# Minibinder designs against MJ0365

Target, the uncharacterized protein MJ0365 from Methanocaldococcus jannaschii: MAKAIIDIETTGLNPMEHRIVAIGVKLGDRDIILMDESEYYLLVNFWDTVEKEGIEKIIGFNIDFDWQFLKLRSLYHRLKIKHFRKYQGRVDLRQILNGSGGQYRKGTKLVDYCRFLGIDVPEDDANGSEIPELWEKFEEEGDEEAKRKICEHLKRDLERTWELYKILVDCGLIEE

Starting minibinder: MKDPNLRVLAMEMIFEGDRAKKTTVLRYKKDEYVVIIEVPLKGYKEGLEKGFKEAVEKIKELYQ

Predicted complex (target, then binder):
């Protein structure tokens, strides 16, 4: 049974109004980053990856955001999907760390937990709020630097999420 | 500097072991190309950038 760290980059927060621009997949020691001007082909490649790698569980920081995008954008494109059910198929690190009863604090991000736990957080990357502007530069100008920044951000977030996941497993907050 | 004849349409990056591999689908003028670059993971950012520049220069030579 394969598990993957999943992270996506989008042009906004609402999957009915915005698209996915990049998808990152971490499978043990193997990272795959996908970008495509066509959301349709981006999602086809993602679902092909899920099938070929036998991915049965996805893990992420606020993974329900990513899942909602993957589900609704795939529906928009009439694509066949694999249903990653809540609890059985999805592990949300933010939900685990925030606890029950809505203890999420405004401004608590993946990087905040990483700093708290001593996980390395380089300061020279674009943050997630900059992705829509970077994607516009790519679309309007063919800006290779914008695409590089998106990919580096995504790769780093995959590593951060994996490191956080391992700590949560080691301390018993997640059972494998 | 932006090159108006060059547009990157898609890319896939795979990081595994001590290697980084980038597959890029690009359009130069009217034609599409697939560029595959594989480099050591250590220093991969510079290696991928250098390989991409070299591949683009070779593509441009086809139009001279």
């Amino acid at each position: 049974m394969a598990k993957a760290i999943i992270d996506i980059e989008t042009t906004g927060l609402n999957p009915m109004e915005h698209r996915i621009v990049a998808i990152g997949v971490k499978l043990g020691d193997r990272d795959i980053i996908l970008m495509d001007e066509s959301e349709y082909y981006l999602l086809v490649n993602f679902w092909d990856t899920v099938e070929k790698e036998g991915i049965e569980k996805i893990i992420g920081f606020n993974i329900d955001f990513d899942w909602q995008f993957l589900k609704l954008r795939s529906l928009y494109h009439r694509l066949k999907i694999k249903h990653f059910r809540k609890y059985q198929g999805r592990v949300d690190l933010r939900q685990i760390l925030n606890g029950s009863g809505g203890q999420y604090r405004k401004g608590t991000k993946l990087v905040d937990y990483c700093r708290f736990l001593g996980i390395d957080v380089p300061e020279d990357d674009a943050n997630g709020s900059e992705i829509p502007e970077l994607w516009e530069k790519f679309e309007e100008e063919g800006d290779e630097e914008a695409k590089r920044k998106i990919c580096e951000h995504l790769k780093r977030d995959l590593e951060r999420t994996w490191e956080l996941y391992k700590i949560l497993v080691d301390c018993g907050l997640i059972e494998e | 500097m932006k090159d108006p004849n060059l547009r990157v349409l898609a890319m896939e990056m795979i990081f595994e072991g001590d290697r980084a591999k980038k597959t890029t689908v690009l359009r130069y003028k009217k034609d599409e190309y697939v560029v595959i670059i594989e480099v050591p993971l250590k220093g991969y950012k510079e290696g991928l950038e250098k390989g991409f520049k070299e591949a683009v220069e070779k593509i441009k030579e086809l139009y001279q």

All structures and binding outcomes here were predicted by computation rather than measured in a laboratory.

## 1. Binder positions 9 and 44

The predicted binding call for asparagine in place of Leu9 and glutamate in place of Tyr44 was a loss against the starting design. Asn9, on the binder's first strand, kept the backbone hydrogen bond to target Glu37. On the helix, Tyr44 had rested against target Lys155, which Glu44 only grazed, and neighbouring Lys45 left target Glu152. Poorer helix packing may explain the loss.

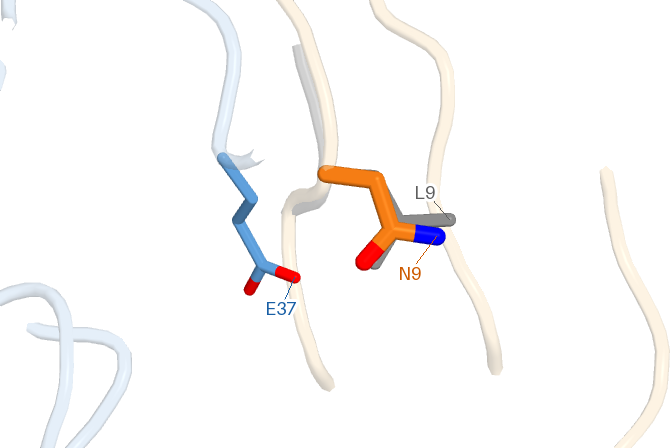
Asparagine (orange) in place of Leu9 (gray), with target Glu37 (blue). Each close-up shows one of several predicted models, with close polar atoms joined by dashes; the description keeps to bonds found in a majority of the models.

## 2. Binder positions 12 and 32

Lysine in place of Glu12 and leucine in place of Glu32 were predicted to be affinity-enhancing, and this became the working design. On the first strand, Lys12 kept the contact with target Leu34 and also reached target Ile32, a plausible fit for lysine's long hydrocarbon stem. Binder position 32, on the third strand, made no lasting contact before or after. Neither swap was tested alone.

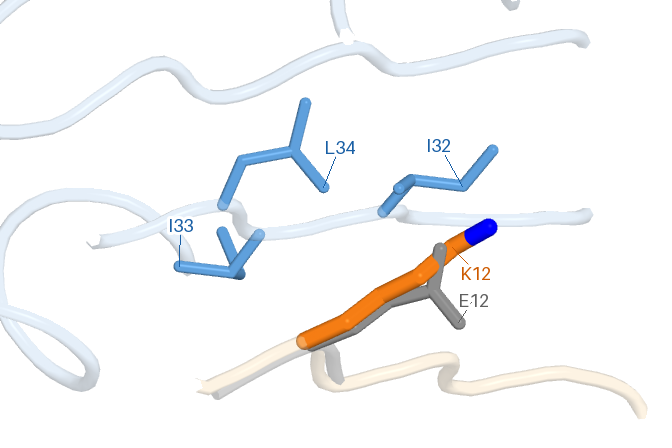
Lysine in place of Glu12, with target Ile32, Ile33 and Leu34.

## 3. Binder positions 8 and 11

The sequence containing tyrosine in place of Val8 and tryptophan in place of Met11 was predicted to bind far more loosely than the working design, and was dropped. Both original strand residues had leaned on target Lys147, and Met11 had also paired with target Met35. The altered binder could not be placed reliably, so crowding by the larger rings is only a guess.

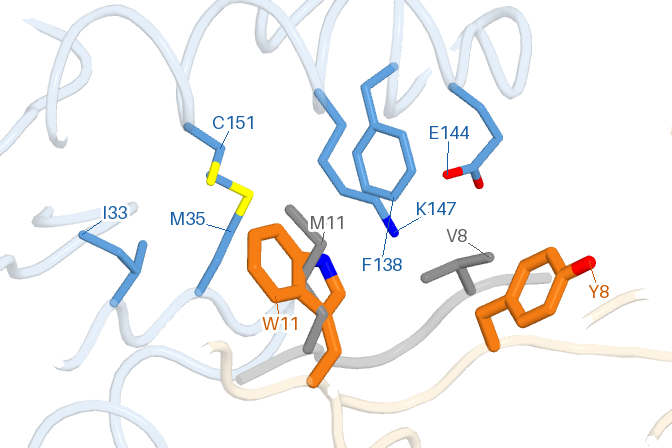
Tyrosine in place of Val8 and tryptophan in place of Met11, with target Met35, Phe138, Glu144 and Lys147.

## 4. Binder positions 7 and 16

Histidine in place of Arg7 and threonine in place of Glu16 left the modelled hold looser, so the working design stood. At one end of the first strand, His7 made a hydrogen bond to target Glu37 where arginine had made a salt bridge. At the other, Thr16 only brushed target Arg30, against which Glu16 had lain. Giving up complementary charges probably outweighed a new salt bridge between binder Glu49 and target Arg148.

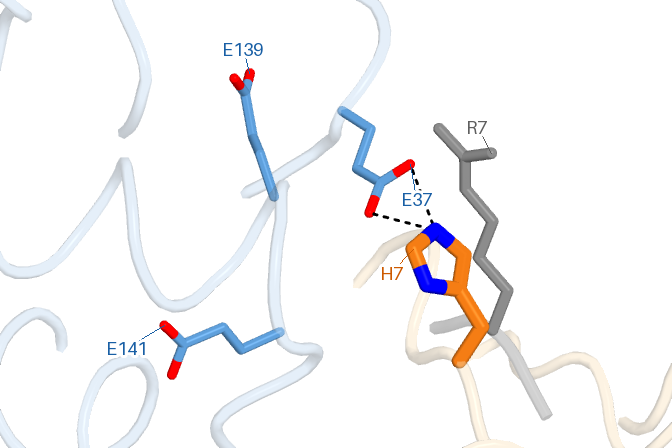
Histidine in place of Arg7, with target Glu37, Glu139 and Glu141.

## 5. Binder positions 13 and 15

For isoleucine in place of Met13 and tyrosine in place of Phe15, the computed binding call was essentially no change, and neither was kept. Both strand positions retained their backbone hydrogen bonds. Ile13 still touched target Cys151 but lost methionine's packing against target Ile33. Tyr15 lay against target Asp31 and Lys155 just as phenylalanine had, suggesting that either ring suited this spot.

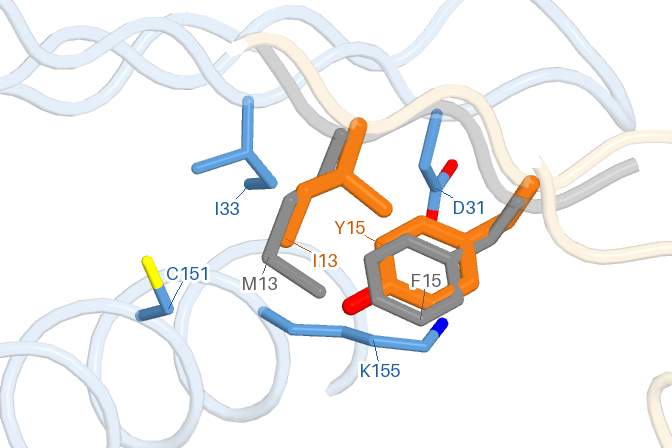
Isoleucine in place of Met13 and tyrosine in place of Phe15, with target Asp31, Ile33, Cys151 and Lys155.

## 6. Binder positions 14, 22 and 48

Valine in place of Ile14, isoleucine in place of Lys22 and tyrosine in place of Leu48 were together predicted to enhance affinity, and all entered the working design. Val14 preserved the first strand's contact with target Arg30, while position 22, on the second strand, stayed out of the interface. On the helix, Tyr48 reached target Arg148, which leucine had not. That contact may have helped, but no swap could be credited separately.

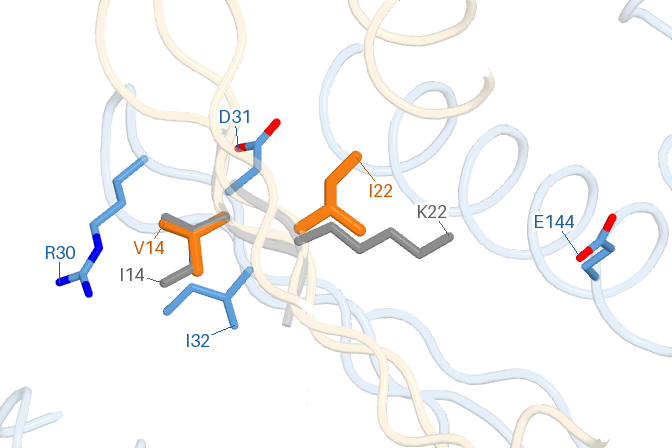
Valine in place of Ile14 and isoleucine in place of Lys22, with target Arg30, Asp31, Ile32 and Glu144.

## 7. Binder positions 8, 13 and 15

With lysine in place of Val8, leucine in place of Met13 and threonine in place of Phe15, the binder was predicted to bind much more loosely and was set aside. Lys8 formed a salt bridge with target Glu144 but lost valine's packing and backbone hydrogen bond to target Lys147. Leu13 kept methionine's contacts, and Thr15 traded ring packing against target Asp31 for a hydrogen bond. The new polar contacts apparently did not repay what was lost.

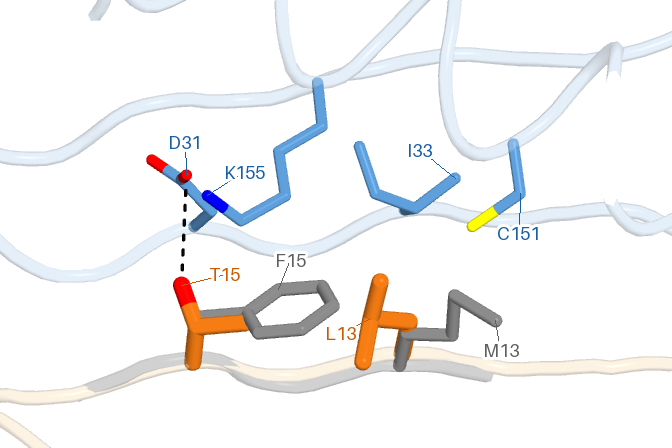
Leucine in place of Met13 and threonine in place of Phe15, with target Asp31, Ile33, Cys151 and Lys155.

## 8. Binder positions 10 and 44

Glutamate in place of Ala10 and arginine in place of Tyr44 left the predicted hold about as it was, and the working design stayed. Glu10 touched target Asp36 as alanine had, but brought two negative charges together. Arg44 turned the helix tyrosine's faint contact with target Glu152 into a salt bridge. The effects may have cancelled, or both may have been small.

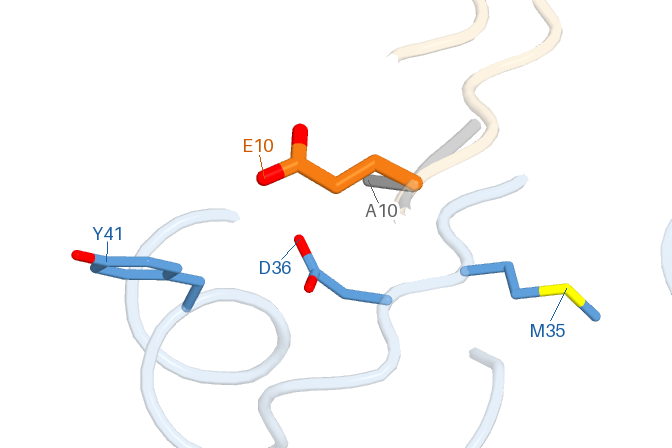
Glutamate in place of Ala10, with target Met35, Asp36 and Tyr41.

## 9. Binder positions 2, 12 and 13

The predicted binding call for arginine in place of Lys2, tryptophan in place of Lys12 and histidine in place of Met13 was a large loss, and none was retained. Loop position 2 lost its marginal contacts, while Trp12 spread beyond target Leu34 to Ile32 and Asn45. His13 kept methionine's partners, target Ile33 and Cys151, though its polar ring may have suited them poorly. Binder Val8 also lost its backbone hydrogen bond to target Lys147.

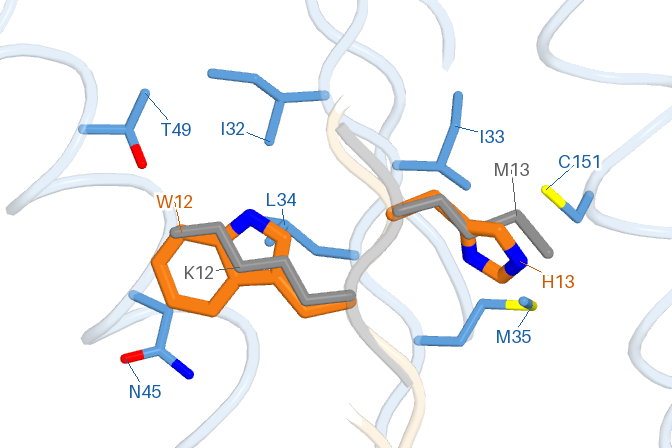
Tryptophan in place of Lys12 and histidine in place of Met13, with target Ile32, Ile33, Leu34, Asn45 and Cys151.

## 10. Binder positions 8, 11 and 45

Glutamine in place of Val8, tyrosine in place of Met11 and arginine in place of Lys45 were computed to be strongly affinity-reducing, and were discarded. Gln8 hydrogen-bonded to target Lys147 but lacked valine's packing there and at target Glu144. Tyr11 added contacts with target Met35 and Lys147. On the helix, Arg45 kept the salt bridge to target Glu152 but approached the like-charged target Arg148, which binder Tyr48 left. Lost packing and repulsion could both have contributed.

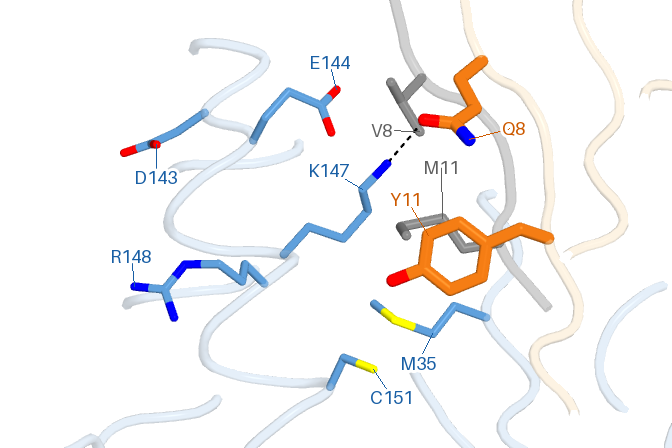
Glutamine in place of Val8 and tyrosine in place of Met11, with target Met35, Glu144, Lys147 and Arg148.

## 11. Binder positions 11 and 48

The sequence containing tryptophan in place of both Met11 and Tyr48 was expected to bind more loosely, leaving the working design unchanged. Trp11 kept the backbone pairing and gained packing against target Met35, Trp135, Phe138 and Lys147. Trp48 extended from target Arg148 to Lys147 and Cys151. However, binder Val8 came away from target Lys147, so the bulky rings may have displaced more useful contacts than they made.

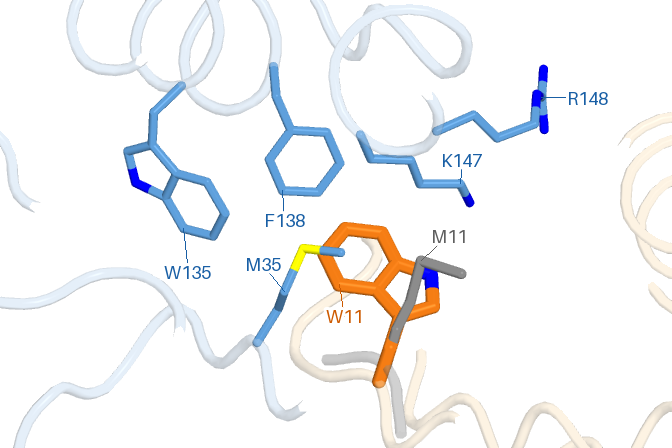
Tryptophan in place of Met11, with target Met35, Trp135, Phe138, Lys147 and Arg148.

## 12. Binder positions 15 and 45

Tyrosine in place of Phe15 and arginine in place of Lys45 left the modelled hold roughly unchanged, and were not adopted. Tyr15 kept phenylalanine's contacts and added target Ile33. Arg45 retained the salt bridge to target Glu152 and again neared target Arg148. Its tolerance here suggested that the loss in design 10 owed more to positions 8 and 11.

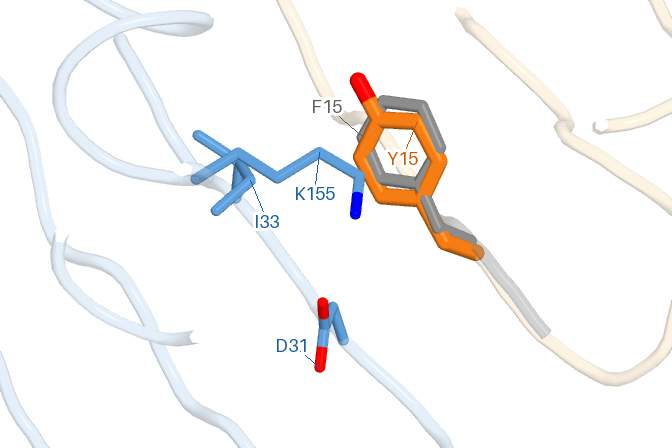
Tyrosine in place of Phe15, with target Asp31, Ile33 and Lys155.

## 13. Binder positions 13 and 15

For leucine in place of Met13 and glutamate in place of Phe15, the computed binding call was a large loss, and the working design stood. The original residues had paired with target Ile33 and Asp31, but no dependable arrangement emerged for the new complex. Replacing a ring with a negative charge beside target Asp31 is a plausible cause, although Leu13, also present in design 7, could have shared the blame.

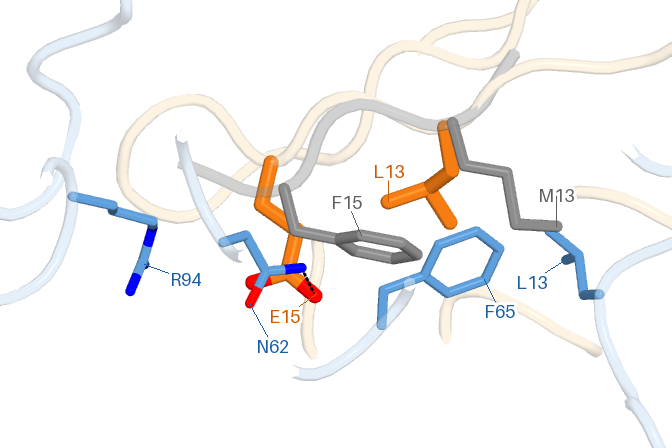
Leucine in place of Met13 and glutamate in place of Phe15, with the old binder overlaid on the new pose and target Leu13, Asn62, Phe65 and Arg94 drawn.

## 14. Binder positions 8, 10 and 12

The sequence with arginine in place of both Val8 and Ala10, and phenylalanine in place of Lys12, was predicted to bind far more loosely and was dropped. Arg8 and Arg10 added salt bridges to their existing target partners, Glu144 and Asp36, and Phe12 reached target Ile32 as well as Leu34. Yet position 8 lost target Lys147 and binder Tyr48 lost target Arg148, as in design 7, which may have mattered more.

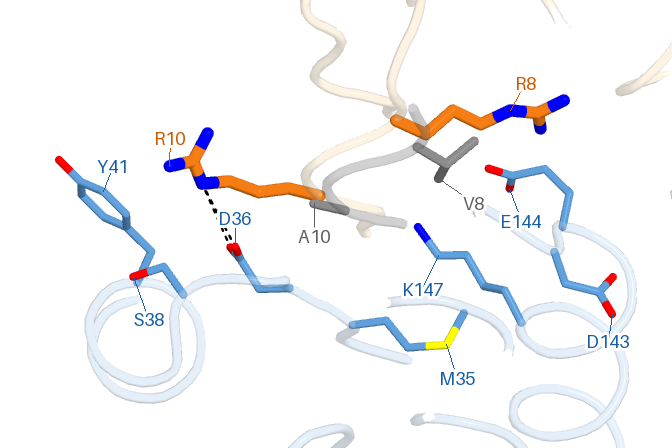
Arginine in place of Val8 and Ala10, with target Asp36, Tyr41, Glu144 and Lys147.

## 15. Binder positions 10 and 48

Serine in place of Ala10 and leucine in place of Tyr48 left the predicted hold tighter, giving a new working design. Ser10 sat against target Asp36 as alanine had. The restored Leu48 only skimmed target Arg148, but binder Met11 and Met13 now reached that residue, and binder Tyr44 settled against target Glu152. Removing the ring may have allowed a closer fit, which cast doubt on Tyr48 as the source of the gain in design 6.

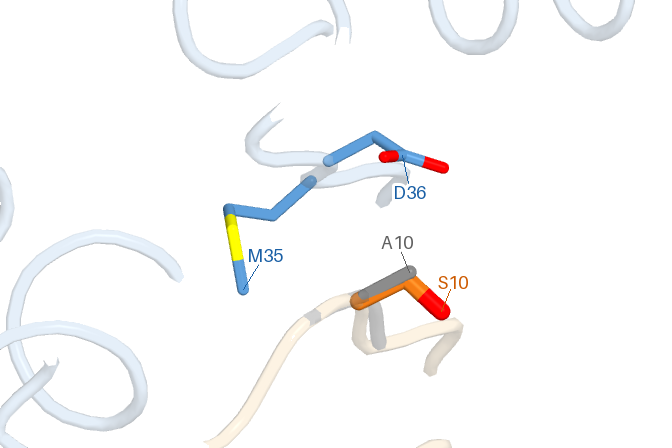
Serine in place of Ala10, with target Met35 and Asp36.

## 16. Binder positions 15 and 16

Lysine in place of Phe15 and arginine in place of Glu16 were predicted to reduce affinity sharply, and were not kept. Phe15 had lain against target Asp31 and Lys155, and Glu16 had formed a salt bridge with target Arg30. The new binder's position was too uncertain to assign contacts, but losing the ring and reversing that charge are both plausible causes.

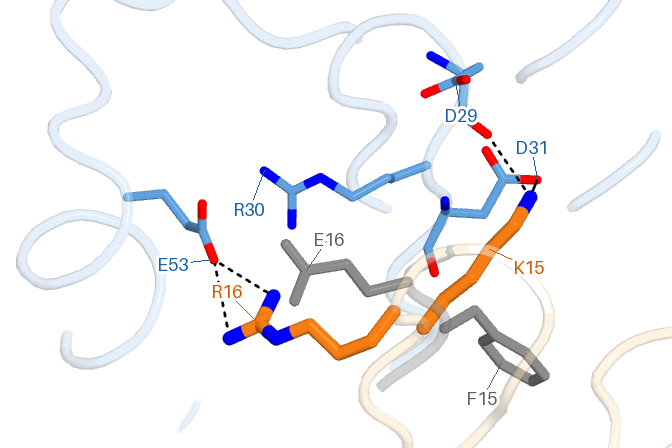
Lysine in place of Phe15 and arginine in place of Glu16, with the old binder overlaid on the new pose and target Asp29, Arg30, Asp31 and Glu53 drawn.

## What the predictions favored

Design 15 was the best overall, with predicted binding far better than the start. It carried Ser10, Lys12, Val14, Ile22 and Leu32.

Final sequence: MKDPNLRVLSMKMVFEGDRAKITTVLRYKKDLYVVIIEVPLKGYKEGLEKGFKEAVEKIKELYQ

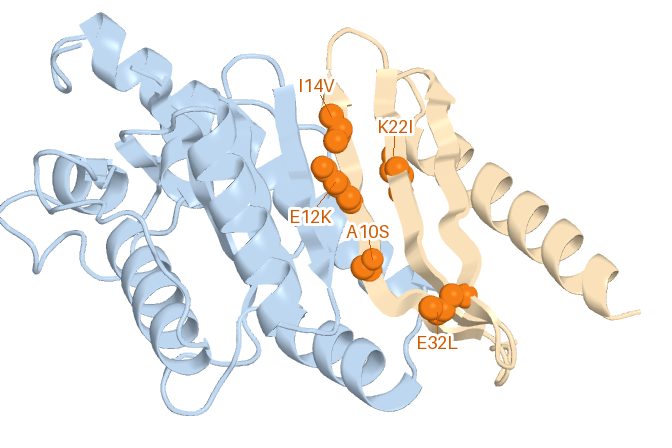
The whole final complex, with the target pale blue, the binder pale orange and side chains that differ from the start as orange spheres.

The confidently modelled interface centred on strand pairing, with the backbones of binder residues 9, 11, 13 and 15 bonded to target Glu37, Met35, Ile33 and Asp31. Along that binder strand, the predictions favored compact valine at 8 against target Glu144 and Lys147, flexible methionines at 11 and 13 (with isoleucine tolerated at 13), and an aromatic ring at 15. Ser10 and Lys12 each arrived in an improved design, though never alone. Binder Arg7 and Glu16 met opposite charges at target Glu37 and Arg30, while the binder helix, including Tyr44 and Lys45, covered the target's helical surface around Glu152.

The predictions argued against large rings at 11, polar or bulky replacements at 8, non-aromatic polar residues at 15, and removing the charges at the strand's ends, all inferred from combined swaps. Extra salt bridges or larger side chains did not rescue designs that gave up the strand's existing packing.